Side-chain swaps in a nanobody designed against a glycosyl transferase

The target was a glycosyl transferase from Pseudomonadota, or possibly one domain of it, with the sequence: MNAKPINVVCIKWGEKYPAYYVNRLYRGVTRFLDRPFAFHCFTDRGEGIDDGVVLHDLPREDFEADLLAAMQRRGRKGAWRKVSLFRPGLAGMEGQMLGFDLDVVITGDLAPIVDTAPEKVAMRREWRYAWKGQPGGHGSVFVFDPAKHPYLYEDFARDPAGAVAANKGSEQYYTSMSAYRRGELVYLPGDMVSSFKYDAARLFPLNHLLPPRLPGNCRVMCFHGRPKMEEAVEGFRAGPLDSTLAADWLRRYWVEA

The starting binder was a 119-residue nanobody (VHH) with the sequence: EVQLVESGGGLVQPGGSLTLSCAASGFTFRLMDMAWYRQAPGKKRELVAGIDRDGIAGYMDSVKGRFTISRDNAKNSVYLQMNSLRAEDTAVYYCAASNLRRGGRLFYWGQGTLVTVSS

Predicted structure:
């Protein structure tokens, strides 16, 4: 039996991320995933995205108005559009989905991430929840087969306002906790999925003397919050505790060629 | 109680050498990033050198090539070897430790040791 190709997915809307974020992510996946895959980008603007990327319009949902109203009532801004990616059979995709936020850099072989728990929902444990001894995943990387976990989409679509309210307005909390409550959440190896802010950046005062490190077993570097990759490459100018020197190793991994 | 105790300061001629030591107690030394700061009269305290828990060292440009920071986890100590000393290196030198905590950091200072570079 031939394994189905892995469906690598990302979503891009609005003006926050330029097209080269998609292209550089695509290049990283091509470099470090030695498995059959298709790379899908769901977007409202496909200009400048590499021809090797399968482009899709943003999913349209009957619940969009209700979702928007619920978010406005709570004053929250969220990437809840990501939940539309969990729809079983979306865009004809079958089998395992490997999802990334656009603000990640691939730095090593992705096979162990894909293979962590094929029957479960695999996510990186959220750094701050882990520090507090609480369950929950970070949305930067996820691996699961949507057909095996239809509740992620279907429960949300049934009551988007309730899902937003019950989950602190956080999509990643909704997704990870829905799987957790069913005993289906598994954490990716923490040393394979790193935070630039928490793992690569040096702690004060060394952040002024030493450039950010690339942890030895890192496969995915997440740039959640600040800095983003452009800032990190050049050196992030912030207050004394959060500034970084230039992360030159990014020039080897975050490329458009 | 956290304590950082510097020693080895003194009077030295330009071009001379001096080794500063910092003995640490009251925390798990091997898990800490360590640093040396200095403060010249009328100036703000400035970072001179630092060394992470894995022994990777970094230096400010003005001392690079002349100063060497090192650590000995068995002795809970950090050292600053200062060579080719110049008058502008005259300062009180402070040992510092950064406590690695989840989601936060603590910062400890020593009392300082005076280095005077003078003819």
């Amino acid at each position: 039996m031939n394994a189905k190709p892995i469906n690598v997915v990302c979503i891009k809307w609005g003006e926050k991320y330029p097209a080269y974020y998609v292209n550089r992510l695509y290049r990283g996946v091509t470099r470090f995933l030695d498995r059959p895959f298709a790379f899908h980008c769901f977007t409202d603007r496909g200009e400048g995205i590499d021809d090797g990327v399968v482009l899709h319009d943003l999913p349209r949902e009957d619940f969009e108005a209700d979702l928007l109203a619920a978010m406005q009532r709570r004053g929250r801004k969220g990437a809840w559009r990501k939940v539309s990616l969990f729809r079983p059979g979306l865009a004809g995709m079958e089998g395992q989905m490997l999802g990334f936020d656009l603000d990640v850099v691939i730095t090593g072989d992705l096979a162990p991430i894909v293979d962590t728990a094929p029957e479960k929902v695999a996510m990186r444990r959220e750094w701050r929840y882990a520090w507090k001894g609480q369950p929950g995943g970070h949305g930067s990387v996820f691996v699961f087969d949507p057909a095996k976990h239809p509740y992620l989409y279907e429960d949300f679509a049934r009551d988007p306002a309730g899902a937003v309210a019950a989950n602190k307005g956080s999509e990643q909390y909704y997704t990870s906790m829905s799987a957790y409550r069913r005993g289906e959440l598994v954490y990716l190896p923490g040393d394979m999925v790193s935070s630039f802010k928490y793992d690569a950046a040096r702690l004060f005062p060394l952040n002024h003397l030493l450039p950010p490190r690339l942890p030895g077993n890192c496969r995915v570097m997440c740039f959640h919050g600040r800095p983003k990759m452009e800032e990190a490459v050049e050196g992030f100018r912030a207050g004394p505790l959060d500034s970084t020197l230039a992360a030159d190793w990014l020039r080897r991994y975050w490329v458009e060629a | 109680e956290v304590q950082l105790v510097e020693s080895g300061g003194g009077l030295v001629q330009p071009g001379g050498s001096l080794t500063l030591s910092c003995a640490a107690s009251g925390f798990t030394f091997r898990l800490m990033d360590m640093a040396w700061y200095r403060q010249a009269p009328g100036k703000k305290r400035e970072l001179v050198a630092g060394i992470d828990r894995d022994g990777i060292a970094g230096y400010m440009d003005s001392v690079k090539g002349r100063f060497t920071i090192s650590r000995d986890n068995a002795k809970n100590s950090v050292y600053l070897q200062m060579n080719s000393l110049r008058a502008e290196d005259t300062a009180v030198y402070y040992c510092a430790a950064s406590n690695l905590r989840r989601g936060g950091r603590l910062f400890y200072w020593g009392q300082g040791t005076l280095v005077t570079v003078s003819s």

The site was a largely hydrophobic stretch of loop and helix on the target, comprising Arg202, Leu203, Phe204, Pro205, Leu206, His208, Leu209 and Leu210, together with Trp131 and Leu241. Numbering is sequential along each chain and follows no antibody scheme. All structures and binding effects described here were computed, and would need to be confirmed by experiment. Every swap was made in the binder, and each variant was compared with the parent sequence, meaning the best design up to that point.

The first variant carried p.Gly103Leu in CDR3, where the glycine only grazed target Trp131. With this swap, the predicted affinity of the binder for the target stayed about where it was. Leu103 did rest against Trp131, but the added hydrophobic contact apparently counted for little, and the swap was not kept.

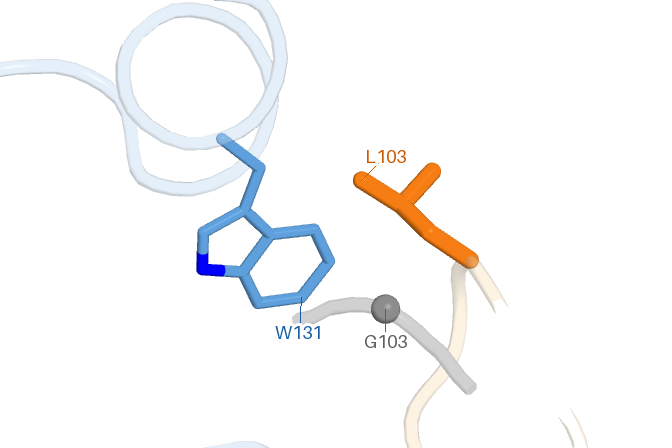
Binder swap p.Gly103Leu beside target Trp131, with the old side chain in gray, the new one in orange and target residues in blue. These views use one predicted model apiece and draw its polar contacts as dashes; the description keeps to bonds found in a majority of the models.

The next variant, p.Gly104Arg + p.Arg105Met, also altered CDR3. Gly104 had no lasting contact with the target, and Arg105 brushed target Leu241. In terms of predicted binding, the pair was a large improvement, and this variant became the parent sequence. Met105 lay against target Phe204 and Leu241, Arg104 found no steady partner, and binder Asp54 gained a salt bridge to target Arg213. An uncharged, flexible methionine plausibly suited that nonpolar patch better than arginine, although neither swap was tested alone.

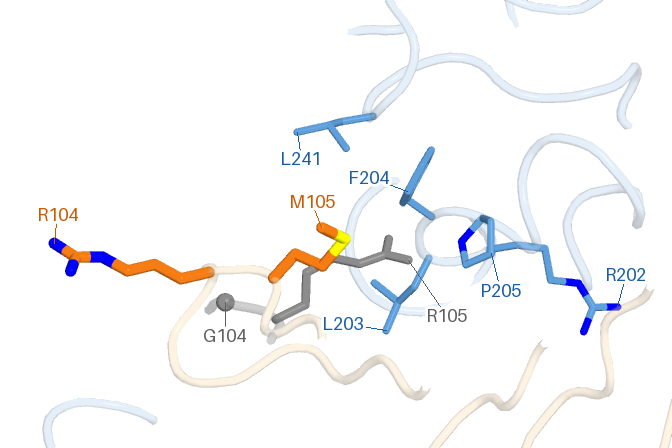
Binder swaps p.Gly104Arg + p.Arg105Met with target Arg202, Leu203, Phe204, Pro205 and Leu241.

In p.Asp33Asn + p.Phe107Tyr, the CDR1 aspartate had rested on target Leu206 and the CDR3 phenylalanine on target Phe204. The variant was classed as affinity-neutral in the prediction and was set aside. Asn33 formed a hydrogen bond to the Phe204 backbone, Tyr107 kept the contact with Phe204, and binder Asp52 met Leu206. These gains may have been offset by losses, since binder Tyr37 left target Pro205 and the salt bridges from binder Asp52 and Asp54 to target Arg202 and Arg213 disappeared.

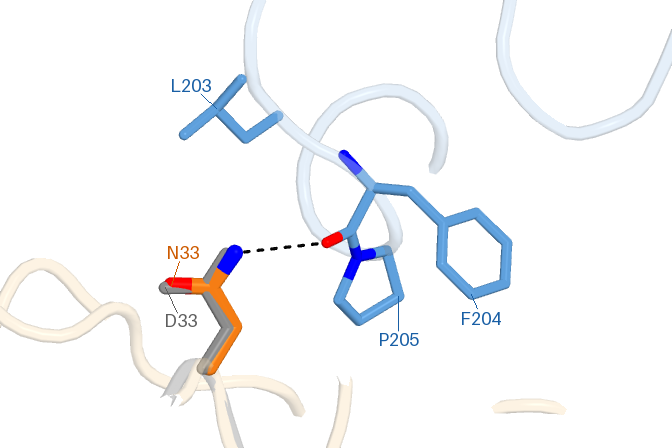
Binder swap p.Asp33Asn with target Leu203, Phe204 and Pro205, the old binder superimposed on the new pose.

The variant p.Arg53Lys + p.Gly58Arg changed CDR2, where Arg53 had lightly touched target Leu203 and Gly58 had skimmed target Leu209 and Leu210. With these swaps, predicted affinity fell sharply, and the parent sequence was retained. The binder could not be placed reliably on the target, so no new contacts could be assigned. A long, charged side chain beside the leucines at position 58 seemed the likelier cause, but the lysine could not be excluded.

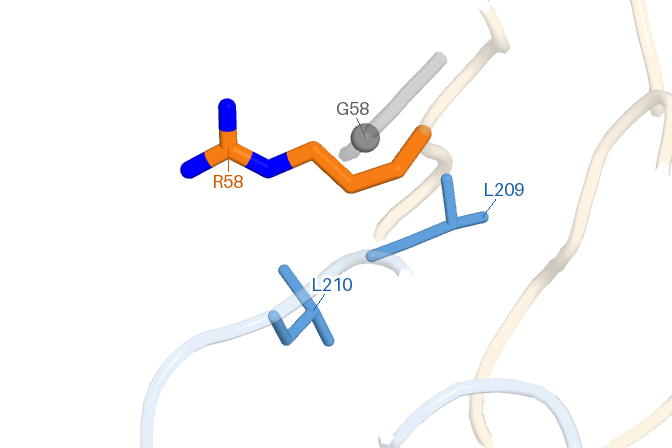
Binder swap p.Gly58Arg with target Leu209 and Leu210.

The swap p.Asn99Pro replaced a CDR3 asparagine in marginal contact with target Leu203. For modelled binding, it was a step backward from the parent sequence and was dropped. Pro99 made the same faint contact, but its neighbor, binder Leu100, no longer lay against Leu203. Proline restricts the backbone and lacks an amide hydrogen, so it may have disturbed the loop shape that presented Leu100.

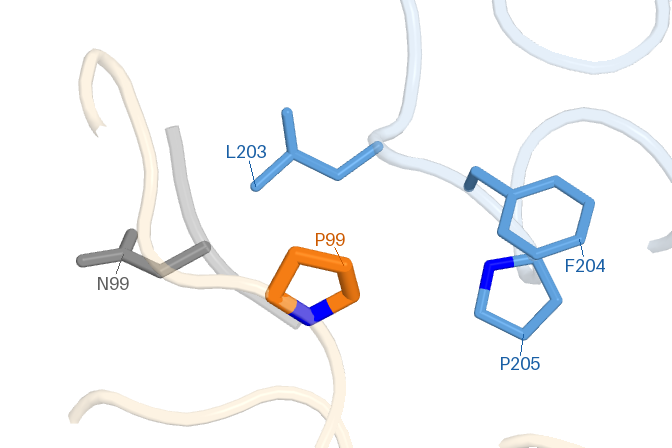
Binder swap p.Asn99Pro with target Leu203, Phe204 and Pro205.

In CDR2, p.Asp52Trp replaced the aspartate that formed a salt bridge with target Arg202. The prediction classed it as strongly affinity-reducing, and it was not carried forward. No dependable arrangement of the complex emerged. Tryptophan cannot supply the negative charge, and its large ring system probably did not fit the space occupied by aspartate.

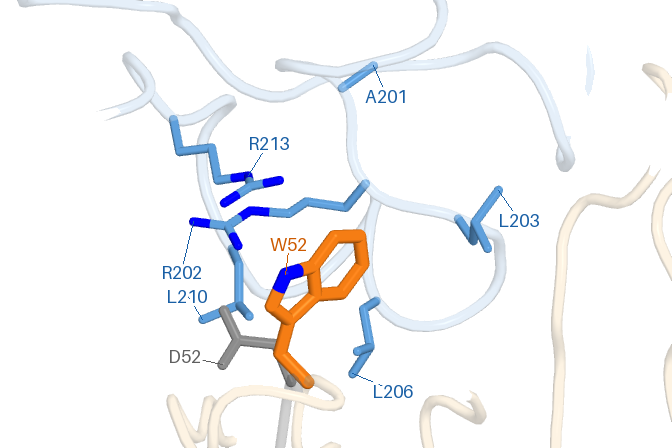
Binder swap p.Asp52Trp with nearby target residues, including Arg202, Leu206, Leu210 and Arg213.

The swap p.Gly50Lys added a side chain at a CDR2 position that just reached target Leu206 and Leu209. With it, computed affinity dropped steeply, and the glycine was kept. The variant had no well-defined placement on the target. A likely reading was that glycine let the target leucines approach closely, whereas lysine crowded them and brought a charge into nonpolar surroundings.

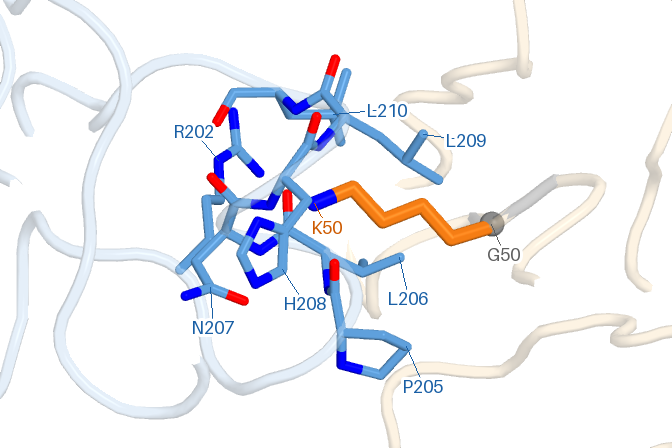
Binder swap p.Gly50Lys, superimposed on the earlier design's pose, with target residues including Pro205, Leu206 and Leu209.

The variant p.Asp52Tyr again exchanged the binder's partner for target Arg202. In terms of predicted binding, it was a large step backward and was discarded. Tyr52 leaned on target Leu206 in place of the salt bridge, while binder Asp54 lost target Arg213 and binder Met60 lost target Leu209. Both salt bridges had vanished without net cost in p.Asp33Asn + p.Phe107Tyr, so aromatic bulk probably contributed here, beyond the loss of charge pairing.

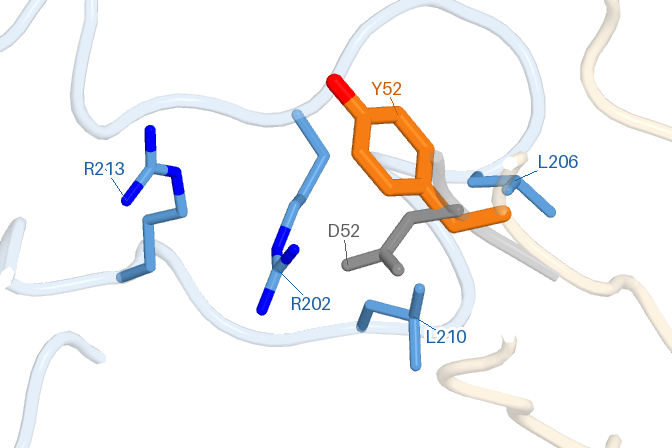
Binder swap p.Asp52Tyr with target Arg202, Leu206, Leu210 and Arg213.

In CDR1, p.Asp33Arg replaced the aspartate lying against target Leu206. It was predicted to be affinity-enhancing and was taken into the parent sequence. Arg33 spanned target Leu203 and Leu206, and binder Met105 also reached Leu203, although the bridge from binder Asp54 to target Arg213 was lost. The long aliphatic stem of arginine probably covered the leucines better than a short polar side chain could, consistent with the lack of gain in the earlier variant containing Asn33.

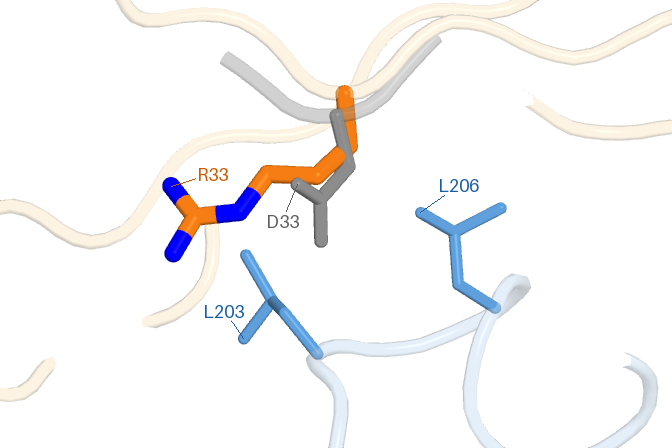
Binder swap p.Asp33Arg with target Leu203 and Leu206.

The swap p.Ser98Arg altered a CDR3 serine that was hydrogen-bonded to the backbone of target Phe204. With this change, expected affinity fell greatly, and the serine stayed. Arg98 pressed against Phe204 without that bond, and binder Arg33 bonded to the backbone instead. Binder Asp52 traded target Arg202 for Leu206, while binder Tyr37 and Ile56 lost target Pro205 and Leu210, respectively. Such scattered changes suggested that the larger residue had unsettled the whole interface.

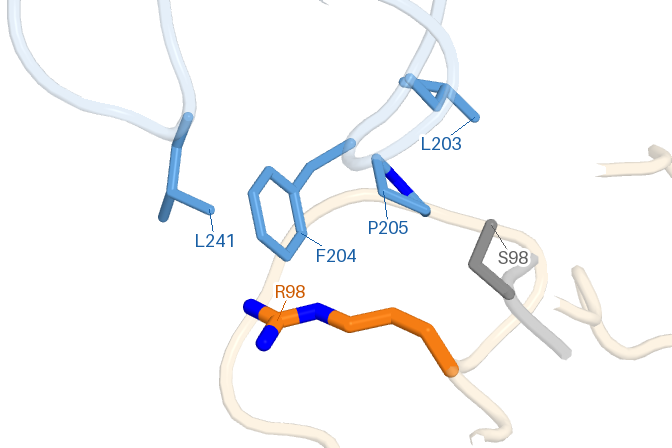
Binder swap p.Ser98Arg with target Leu203, Phe204, Pro205 and Leu241.

The variant p.Gly50Arg changed the glycine that grazed target Leu206 and Leu209. For predicted binding, it was a major setback relative to the parent sequence and was rejected. As with lysine, no reliable complex was obtained, supporting the inference that this position had no room for a long, positively charged side chain.

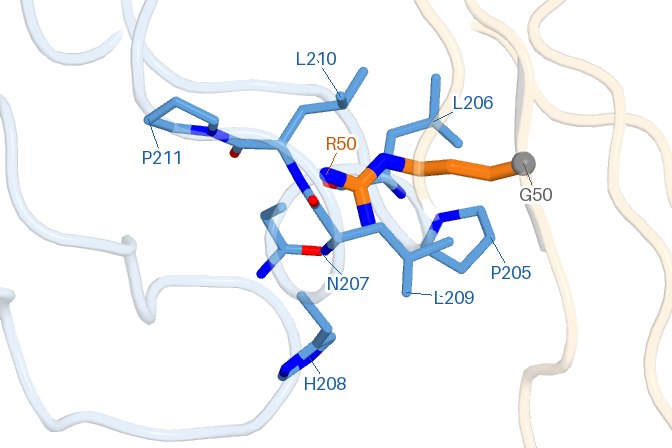
Binder swap p.Gly50Arg, superimposed on the earlier design's pose, with target residues including Leu206, Leu209 and Leu210.

In CDR3, p.Arg102Phe replaced an arginine that by then made only glancing contact with target Trp131. Its computed classification was affinity-neutral, and the parent sequence was unchanged. Phe102 formed no persistent contact with the tryptophan or any other target residue. Together with p.Gly103Leu, this suggested that the part of the loop facing Trp131 contributed little.

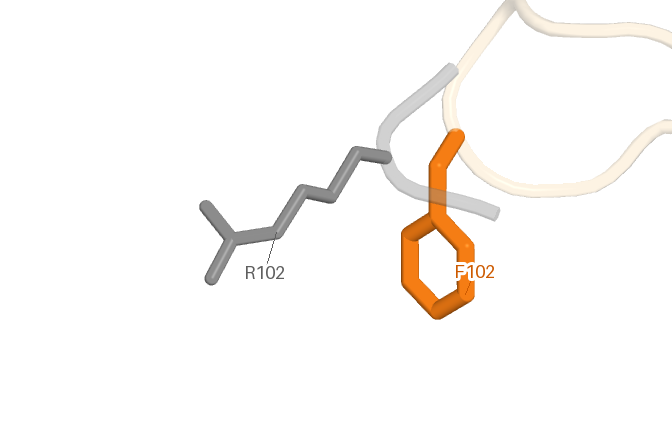
Binder swap p.Arg102Phe, the old binder superimposed on the new pose, with no target residue near enough to be drawn.

The swap p.Ile56Arg exchanged a CDR2 isoleucine that sat against target Leu210. With it, predicted affinity rose, and the variant became the parent sequence. Arg56 preserved the Leu210 contact but lay near the like charge of target Arg202. Meanwhile, binder Asp54 joined Asp52 in pairing with Arg202, and Asp52 gained contact with target Leu206. The aspartates may have tempered the repulsion between the arginines, allowing the added contacts to outweigh it.

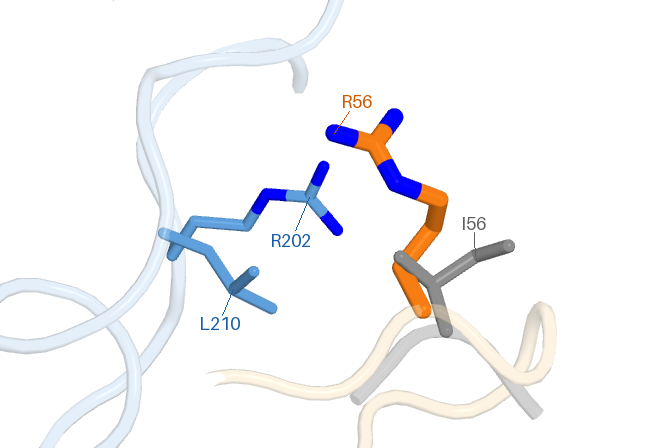
Binder swap p.Ile56Arg with target Arg202 and Leu210.

The variant p.Arg53Asp reversed the charge of a CDR2 residue that had no stable target contact in this parent sequence. In terms of modelled binding, it was neither a gain nor a loss, and it was not adopted. Binder Asp52, Asp53 and Asp54 all formed salt bridges with target Arg213. However, binder Arg33 now lay near that same positive charge and binder Met105 lost target Leu241, which may have cancelled any benefit.

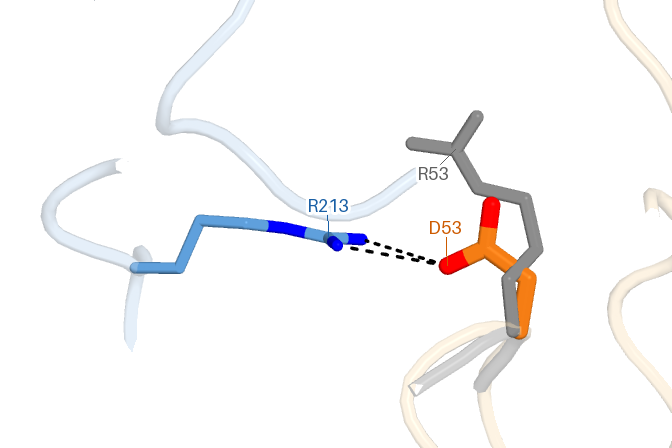
Binder swap p.Arg53Asp with target Arg213.

In p.Asp52Tyr + p.Gly58Phe, the aspartate had paired with target Arg202 and rested on Leu206, while the glycine had brushed target Leu209 and Leu210. The variant was predicted to be affinity-reducing and was not kept. The binder shifted, with Tyr52 hydrogen-bonding to the target Leu203 backbone and touching Pro205, and Phe58 meeting Leu206. Binder Arg33, Ala35 and Tyr37 gathered on target Phe204, but Arg33 left Leu206, Tyr37 left Pro205 and binder Asp54 lost Arg202. The added rings apparently imposed a less favorable fit, though their separate shares were unresolved.

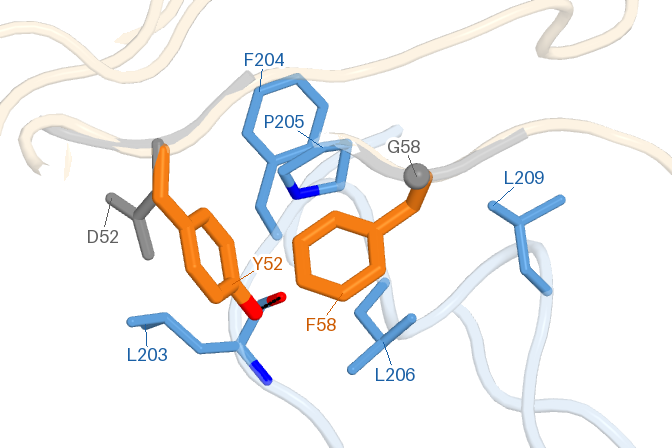
Binder swaps p.Asp52Tyr + p.Gly58Phe with target Leu203, Phe204, Pro205, Leu206 and Leu209, the old binder superimposed on the new pose.

The swap p.Tyr59Leu replaced a CDR2 tyrosine in slight contact with target Leu209. With it, predicted affinity remained essentially level, and the parent sequence stood. Leu59 touched Leu209 just as lightly, suggesting that this side chain bore little of the interface.

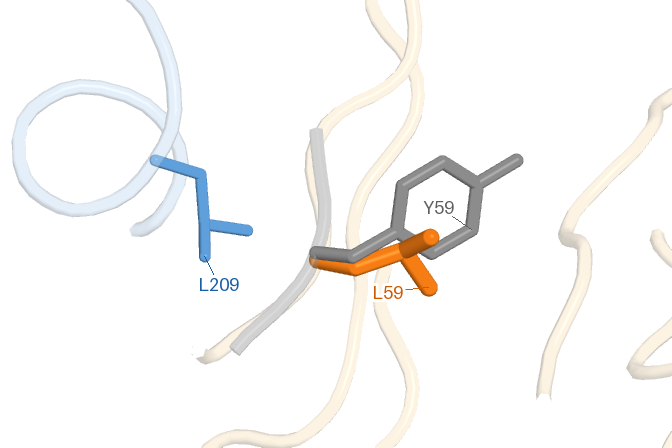
Binder swap p.Tyr59Leu with target Leu209.

The best design overall carried p.Asp33Arg + p.Ile56Arg + p.Gly104Arg + p.Arg105Met. It was predicted to bind far better than the starting nanobody, and its interface was modelled with confidence. Its sequence was: EVQLVESGGGLVQPGGSLTLSCAASGFTFRLMRMAWYRQAPGKKRELVAGIDRDGRAGYMDSVKGRFTISRDNAKNSVYLQMNSLRAEDTAVYYCAASNLRRGRMLFYWGQGTLVTVSS

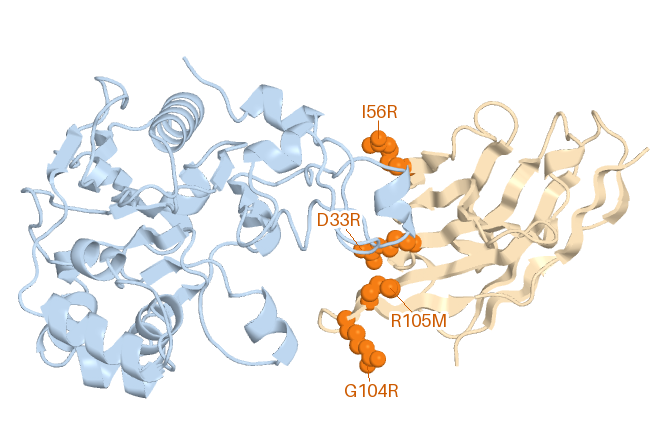
The whole final complex, with the target in pale blue, the binder in pale orange and side chains that differ from the start as orange spheres.

Taken together, the predictions favored a binder that covered the target's hydrophobic stretch with nonpolar side chains or the stems of long ones. In CDR3, Leu100 met target Leu203, Met105 met Leu203 and Leu241, and Phe107 met Phe204 and Pro205. Framework residues Tyr37, Leu47 and Met60 covered target Pro205 and Leu209. Arginine was favored at binder position 33, across target Leu203 and Leu206, and at position 56, against Leu210. Polar anchoring came from short binder side chains, with Asp52 and Asp54 pairing with target Arg202 and Ser98 bonding to the Phe204 backbone.

The predictions disfavored lysine or arginine in place of binder Gly50, aromatic rings at position 52, arginine at 98 and proline at 99. Glycine also appeared the safer choice at 58, although larger residues there were tried only alongside other swaps. Hydrophobic swaps facing target Trp131, whose backbone was hydrogen-bonded to binder Arg102 in the final design, brought no predicted gain, and neither did an extra acidic residue facing target Arg213.